A nanobody against a SET domain-containing protein from Candidatus Amesbacteria

The chemical problem at this site is to cover exposed nonpolar side chains on β-strands while satisfying the charged and amide groups around them. The target is a SET domain-containing protein from Candidatus Amesbacteria, and the binder is a nanobody. The structures and binding effects below may be plausible, but all are computed and none is measured.

Target sequence: MSSEDGLGIEVKYIANSAKGRGIFARRNFKRGDIIEVCPVLLIPPVDHKYLSQTVLDNYLFDWESEEDSVLLFGYGGLYNHSYTPNAQYIRDFNNKTMVVQAIKNIKEGQEIVFNYNGEPENNAPLDWIKKIE

Starting nanobody: EVQLVESGGGVVQPGGSLRLSCAASGSIKSIVLMAWYRQAPGKQRELVALIYSSGSTKSADSVKGRFTISRVNAKDTVYLQMNSLRPEDTALYYCYMITMEGNRPLQYWGQGTLVTVSS

The two are predicted to dock like this:
């Protein structure tokens, strides 16, 4: 926690898996801990319709309104979806960041996942996501 | 250059109250969040309460209903109001802050203020 050696997370590639890759804990996180603060790139509304026809469609997040979207920097776009998440993200409109926070204890070696619908309990289908496991 | 300075710790009887304050010194433009953590002897540091830049707050289950985090508008000061204190609340309480410098998040920790709850 006090070290400058990194965020305590890592990318792992998952061979022979539909996921391809994910973000895994390199240390224990307790419920409530801040895992990462991701700066965002605001996507102008005029660009959204073009990006929705590209691979980037799977990496865009809703922002302040339904017409606004962002791309996350940091590891932000690489976290996978789960309907039983151990993390959540919180939009910080003032600083244009996405805060990734543990909502359960997460042990070293566990994958860090959150619900792409924005709320941990939102079980709505993700028909717009091409790589759901 | 940025420092977090805690105050308000002390010795109090069970059932008593204390108010902790944490002031950030230095030039700070973009505060993402401020929080209080605590560490009791022999235990890991744990989140007590957090306030986001939006003003939304979160508290650990162990202190809900008893502790309230707040922030003075447009200032870099956060408070922790601790009511109905119990012996298990005895700990070193640390102020914590995340800021943005450009696109780089920076973390700051205070040195801590001791709270002792004993009869």
């Amino acid at each position: 926690m006090s070290s400058e050696d990194g965020l305590g997370i890592e990318v792992k590639y998952i061979a022979n898996s539909a996921k391809g890759r994910g973000i895994f804990a390199r240390r224990n996180f307790k419920r409530g801990d801040i895992i990462e603060v991701c700066p965002v790139l605001l996507i102008p509304p005029v660009d959204h319709k073009y990006l929705s026809q590209t691979v980037l469609d799977n990496y865009l997040f809703d922002w302040e309104s339904e017409e606004d979207s962002v791309l996350l920097f940091g590891y932000g776009g690489l976290y996978n979806h789960s309907y039983t998440p151990n993390a959540q993200y919180i939009r910080d409109f003032n600083n244009k960041t996405m805060v990734v926070q543990a909502i359960k204890n997460i042990k070293e070696g566990q994958e860090i996942v959150f619900n792409y619908n924005g709320e941990p309990e939102n079980n709505a289908p993700l028909d717009w996501i091409k790589k759901i496991e | 250059e940025v420092q977090l300075v805690e105050s308000g710790g002390g010795v109090v009887q069970p059932g008593g109250s204390l108010r902790l304050s944490c002031a950030a010194s230095g030039s700070i433009k973009s505060i993402v969040l401020m929080a209080w953590y605590r560490q009791a002897p022999g235990k890991q540091r744990e989140l007590v309460a957090l306030i986001y830049s939006s003003g939304s707050t979160k508290s650990a289950d162990s202190v809900k209903g008893r502790f309230t985090i707040s922030r003075v508008n447009a200032k870099d000061t956060v408070y922790l109001q601790m009511n109905s204190l119990r012996p298990e609340d005895t700990a070193l309480y640390y102020c914590y802050m995340i800021t943005m410098e450009g696109n780089r998040p920076l973390q700051y920790w205070g040195q801590g203020t001791l709270v002792t709850v004993s009869s």

Numbering runs sequentially along each chain and follows no antibody scheme. At the start, binder Leu33, Leu50 and Ile98 gather around target Ile34, while binder Val32, Ile98 and Pro105 cover target Val37. Polar contacts include hydrogen bonds from CDR2 and a salt bridge from binder Asp61 to target Arg31. This design is the first lead, and each round modifies the current lead.

Round 1. With Ser53Thr in CDR2, predicted binding is far worse than that of the current lead. Ser53 hydrogen bonds to target Asp92 and Asn94 and makes a backbone hydrogen bond to Asn94 as well. Threonine keeps the hydroxyl, but its extra methyl group may crowd this polar spot. The variant cannot be placed reliably on the target, so this remains an inference. Ser53 stays.

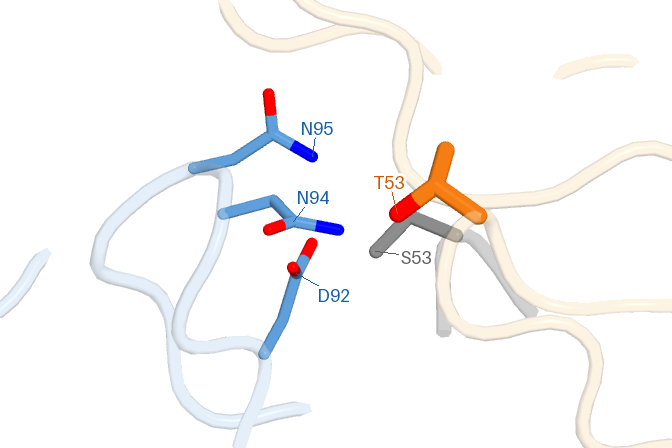
Ser53Thr laid onto the earlier pose near target Asp92, Asn94 and Asn95, with the old side chain gray, the new one orange and target residues blue. Dashes in these pictures mark polar contacts in a single prediction; a bond that most other predictions lack is treated as absent in the text.

Round 2. Lys58Phe in CDR2 is expected to strengthen the complex greatly. Lysine only grazes target Gln101, whereas phenylalanine lies against Arg31, Gly32 and Gln101. A flat ring plausibly suits the backbone exposed at a glycine, and the change also removes a positive charge near the arginine. Binder Lys64 now sits close to that arginine, a possible source of repulsion. The variant becomes the current lead.

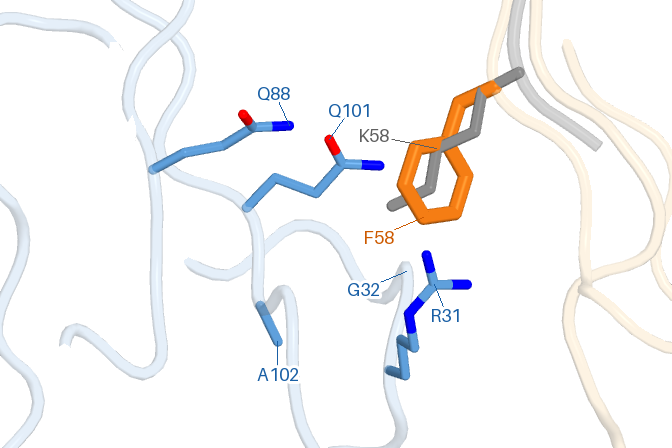
Lys58Phe with target Arg31, Gly32, Gln88 and Gln101.

Round 3. Introducing Ile31Gln in CDR1 with Met100Ser and Tyr108Ile in CDR3 sharply decreases predicted affinity. In the lead, Ile31 makes a backbone hydrogen bond to target Asn95, Met100 rests on target Thr97, and Tyr108 has no lasting contact. Serine may be too short to replace the methionine, but the variant has no dependable pose and the three effects cannot be separated. None is kept.

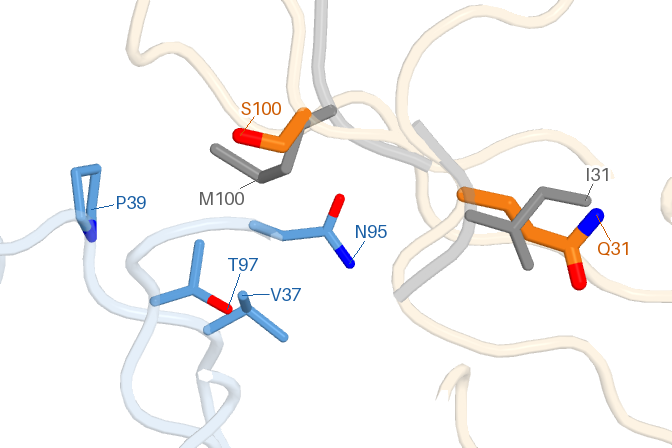
Met100Ser and Ile31Gln with target Val37, Pro39, Asn95 and Thr97.

Round 4. Once Tyr52Met is introduced in CDR2, the nanobody is modelled as a weaker binder. Tyrosine contacts target Ile90 and hydrogen bonds to Gln101, while methionine settles on Val99 instead. Binder Glu46 gains a salt bridge to target Lys30, but binder Ser30 loses its hydrogen bond to target Asn95, and binder Ile98 leaves target Ile34. A flexible chain seems a poor substitute for the ring, and Tyr52 stays.

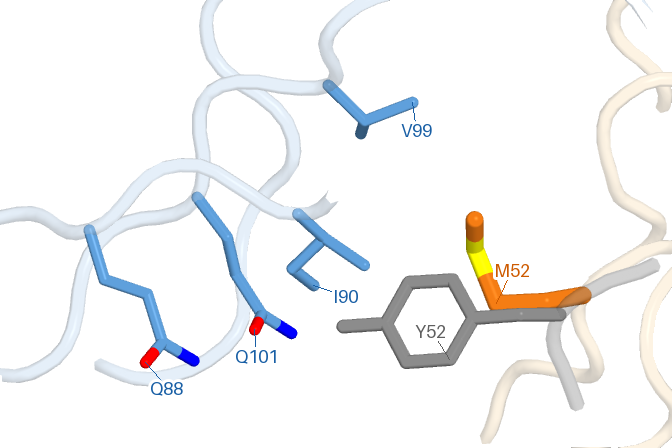
Tyr52Met with target Gln88, Ile90, Val99 and Gln101.

Round 5. With Leu50Ile and Ser53Pro applied in CDR2 and Leu106Ile in CDR3, predicted binding is much reduced. Position 50 still meets target Ile34, and position 106 still has no stable partner. Proline, lacking both a hydroxyl and a backbone NH, gives up the hydrogen bond to target Asp92 and only brushes Asp92 and Asn95. The nanobody shifts, and its Ile98 loses target Ile34. Proline is a reasonable suspect, though it is not tested alone. The lead stands.

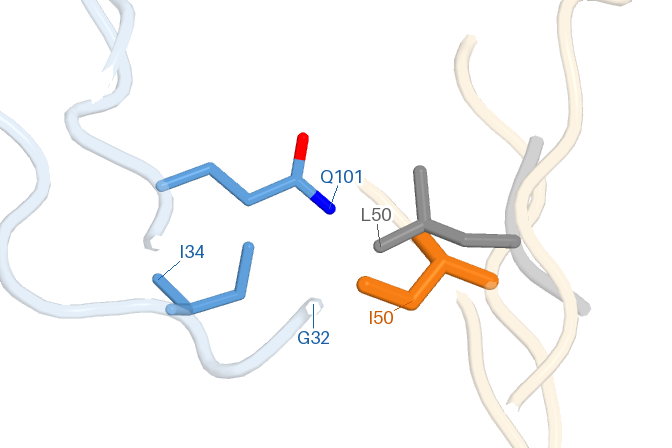
Leu50Ile with target Gly32, Ile34 and Gln101.

Round 6. With Ser30Asn in CDR1 and Pro105Val and Leu106Met in CDR3, computed binding falls steeply. In the lead, Ser30 hydrogen bonds to target Asn95, Pro105 sits on target Val37, and Leu106 makes no persistent contact. No convincing complex emerges for the variant. Losing proline could loosen CDR3 as well as disturb its packing, but the cause is not isolated. All three changes are dropped.

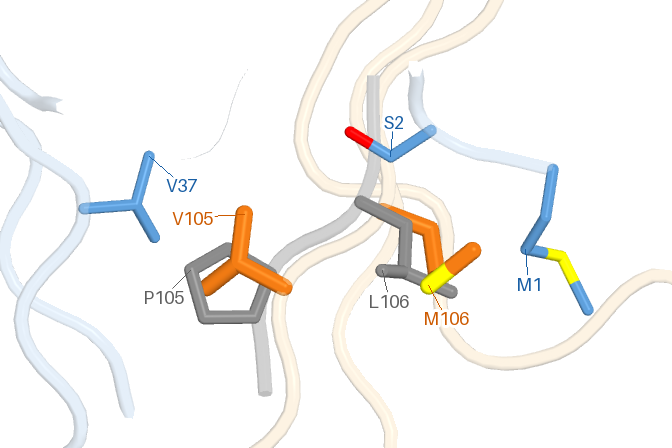
Pro105Val and Leu106Met laid onto the earlier pose, with target Met1, Ser2 and Val37.

Round 7. After Ser30Asn alone, predicted binding is on par with that of the current lead. The hydrogen bond to target Asn95 dwindles to a glancing contact, so it appears to be worth little, perhaps because water can replace it. This points to the CDR3 changes as the likelier trouble in round 6. The lead is unchanged.

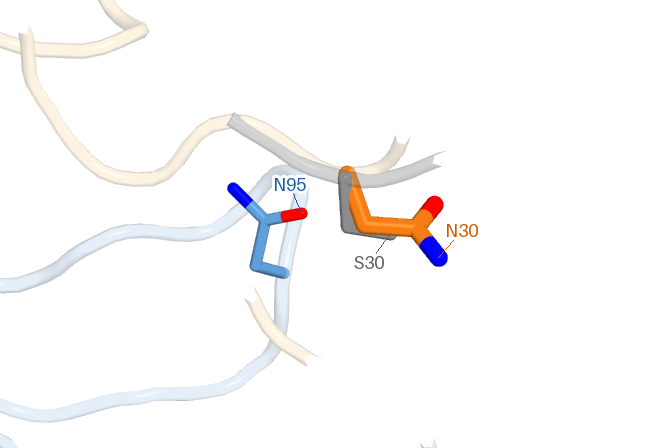
Ser30Asn beside target Asn95.

Round 8. Val32Glu in CDR1, together with Asn103Asp and Tyr108Trp in CDR3, is expected to weaken the complex severely. Val32 contacts target Val37 and Asn95, Asn103 lies on target Pro39, and Tyr108 has no regular partner. Burying carboxylates against valine and proline would carry a desolvation cost, although the variant's placement is too uncertain to confirm this or single out one change. The set is discarded.

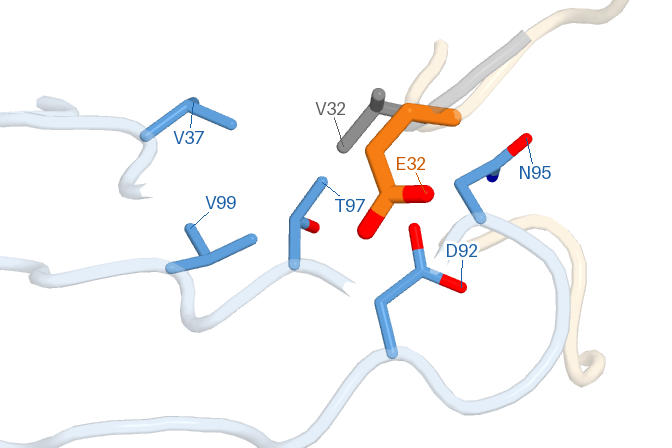
Val32Glu laid onto the earlier pose, with target Val37, Asp92, Asn95, Thr97 and Val99.

Round 9. Introducing Ser30Asn and Leu33Val in CDR1 with Asn103Leu in CDR3 increases predicted affinity. Asn30 again only skims target Asn95, and Val33 retains little of leucine's contact with target Ile34. Leu103 keeps the contact with target Pro39, and binder Ser53 recovers the backbone hydrogen bond to target Asn94 seen at the start. Leucine may match the nonpolar proline ring better than an amide does, but its contribution is not separated from the others. All three changes enter the current lead.

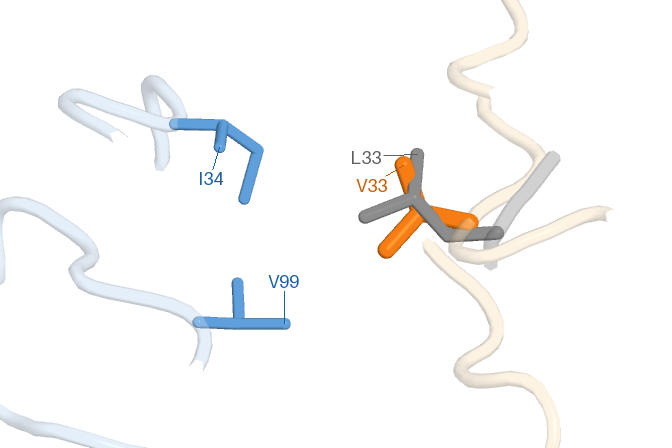
Leu33Val with target Ile34 and Val99.

Round 10. Once Leu50Val and Ser54Asn in CDR2 and Leu103Ile in CDR3 are introduced, the nanobody is predicted to be a far weaker binder. Val50 loses target Ile34 and scarcely reaches Gln101. Position 54 trades a faint contact with target Asn94 for faint ones with Ile90 and Arg91, while Ile103 still meets target Pro39. Binder Tyr52 picks up target Ile34 and Val99, but Ser53 loses its backbone bond to target Asn94 and Pro105 leaves target Val37. Shortening position 50 may contribute to this rearrangement. Nothing is carried forward.

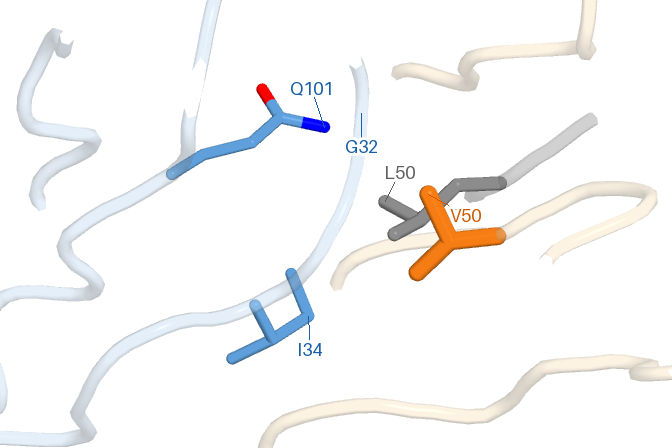
Leu50Val with target Gly32, Ile34 and Gln101.

Round 11. With Asn30Lys, Phe58Thr and Pro105Arg applied, one in each CDR, modelled binding is greatly reduced. Asn30 has little contact to lose, but Phe58 covers target Arg31, Gly32 and Gln101, and Pro105 covers target Val37. Removing the ring and bringing a charge to a nonpolar patch could both hurt, though there is no trustworthy pose to show either effect. The lead stands.

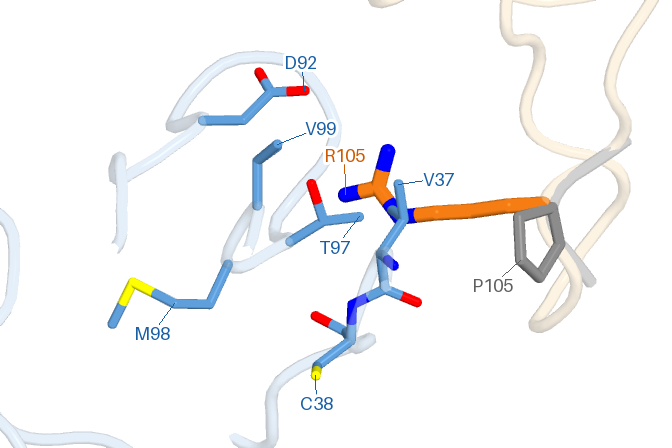
Pro105Arg laid onto the earlier pose, with target Val37, Cys38, Asp92, Thr97 and Val99.

Round 12. With Phe58Leu alone in place, predicted binding falls sharply. The variant finds no well-defined position on the target. Leucine is nonpolar too, so hydrophobicity by itself seems insufficient. The surface formed by target Arg31, Gly32 and Gln101 probably favors the breadth and flatness of the ring. Phe58 stays.

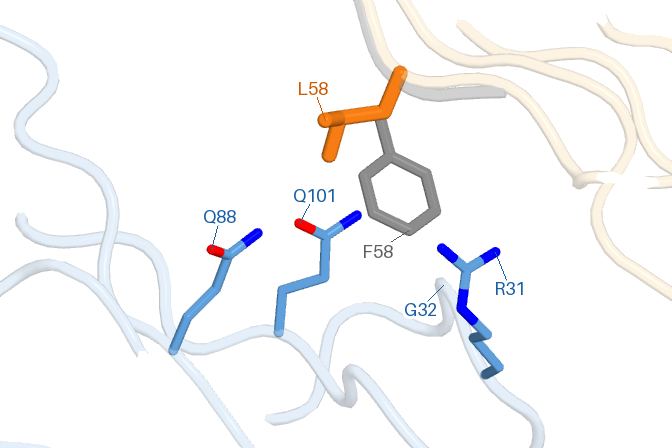
Phe58Leu laid onto the earlier pose, with target Arg31, Gly32, Gln88 and Gln101.

Round 13. After Ser54Gly and Ser59Leu in CDR2 and Ile98Leu in CDR3, computed binding is worse than that of the current lead. Position 54 remains marginal at target Asn94, and Leu59 turns a faint contact with target Arg31 into a backbone hydrogen bond. Leu98, however, largely withdraws from target Ile34 and Val37. Binder Val32 and Pro105 also leave Val37, and binder Tyr37 loses a hydrogen bond to target Asp33. New contacts from Tyr52 to target Val99 and Met100 to target Val37 apparently do not compensate. The changes are dropped.

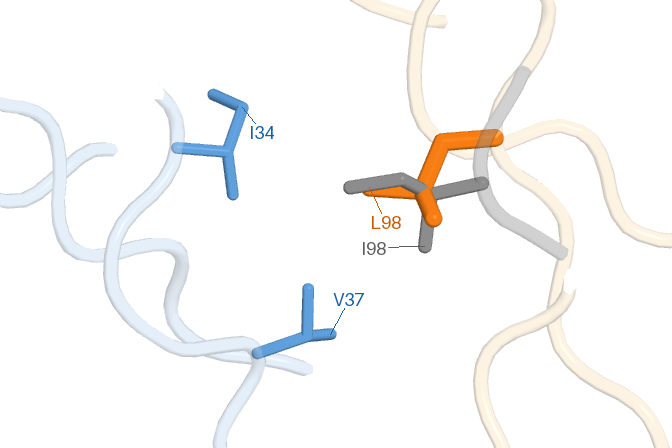
Ile98Leu with target Ile34 and Val37.

Round 14. The combination of Ile31Arg, Phe58Lys and Ile98His is expected to weaken the complex greatly. It alters the residue whose backbone bonds to target Asn95, reverses round 2, and puts a polar ring where isoleucine covers target Ile34 and Val37. The latter two are plausible liabilities, but no reliable structure is available to apportion the loss. The lead is retained.

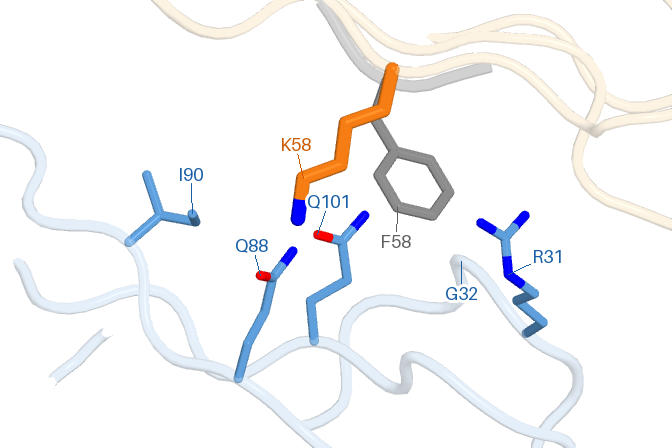
Phe58Lys laid onto the earlier pose, with target Arg31, Gly32, Gln88, Ile90 and Gln101.

Round 15. Introducing Tyr52Phe leaves predicted affinity about unchanged. The ring keeps target Ile90 and adds Ile34 while giving up the hydrogen bond to Gln101. Binder Val33 also gains contact with target Ile34, and binder Phe58 loses target Gln101. Read with round 4, this suggests that the ring matters more than its hydroxyl. Tyr52 stays.

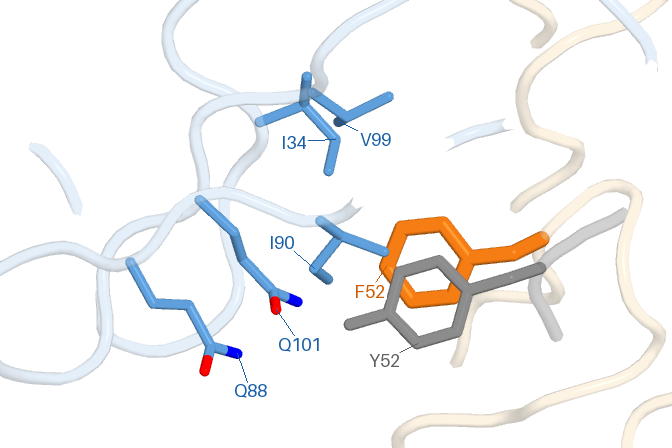
Tyr52Phe with target Ile34, Gln88, Ile90, Val99 and Gln101.

The best design overall is the lead from round 9, carrying Ser30Asn, Leu33Val, Lys58Phe and Asn103Leu. Its predicted binding is far better than that of the start, and its interface is modelled with moderate confidence.

Final nanobody: EVQLVESGGGVVQPGGSLRLSCAASGSIKNIVVMAWYRQAPGKQRELVALIYSSGSTFSADSVKGRFTISRVNAKDTVYLQMNSLRPEDTALYYCYMITMEGLRPLQYWGQGTLVTVSS

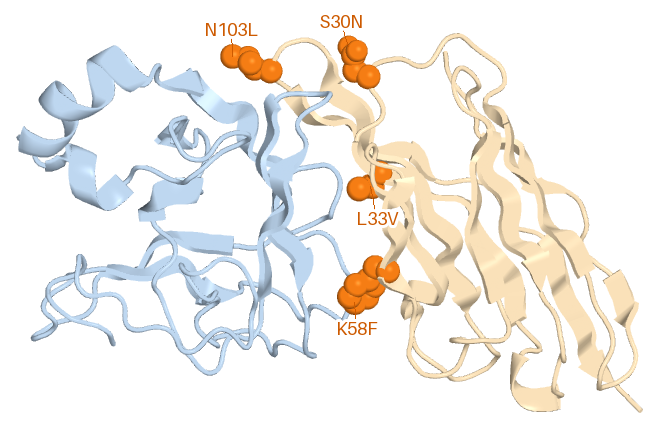
The final complex, with the target pale blue, the binder pale orange and side chains that differ from the start as orange spheres.

For this target, the predictions favor a nonpolar center with aromatic and polar contacts around it. The clearest preference is for phenylalanine at binder position 58, over target Arg31, Gly32 and Gln101. They also favor an aromatic ring at 52 against target Ile90, and a small serine at 53 beside target Asp92 and Asn94. Evidence from combined changes, which is less direct, supports binder Val32, Leu50, Ile98 and Pro105 over target Ile34 and Val37, with Met100 on target Thr97 and Leu103 on target Pro39. Framework Tyr37, Gln44, Leu47 and Asp61 contact the target loop from Lys30 to Asp33 but remain untested. The predictions argue against removing either aromatic ring or enlarging Ser53 and, more tentatively, against bringing charge into the nonpolar center or reshaping the side chains that cover it.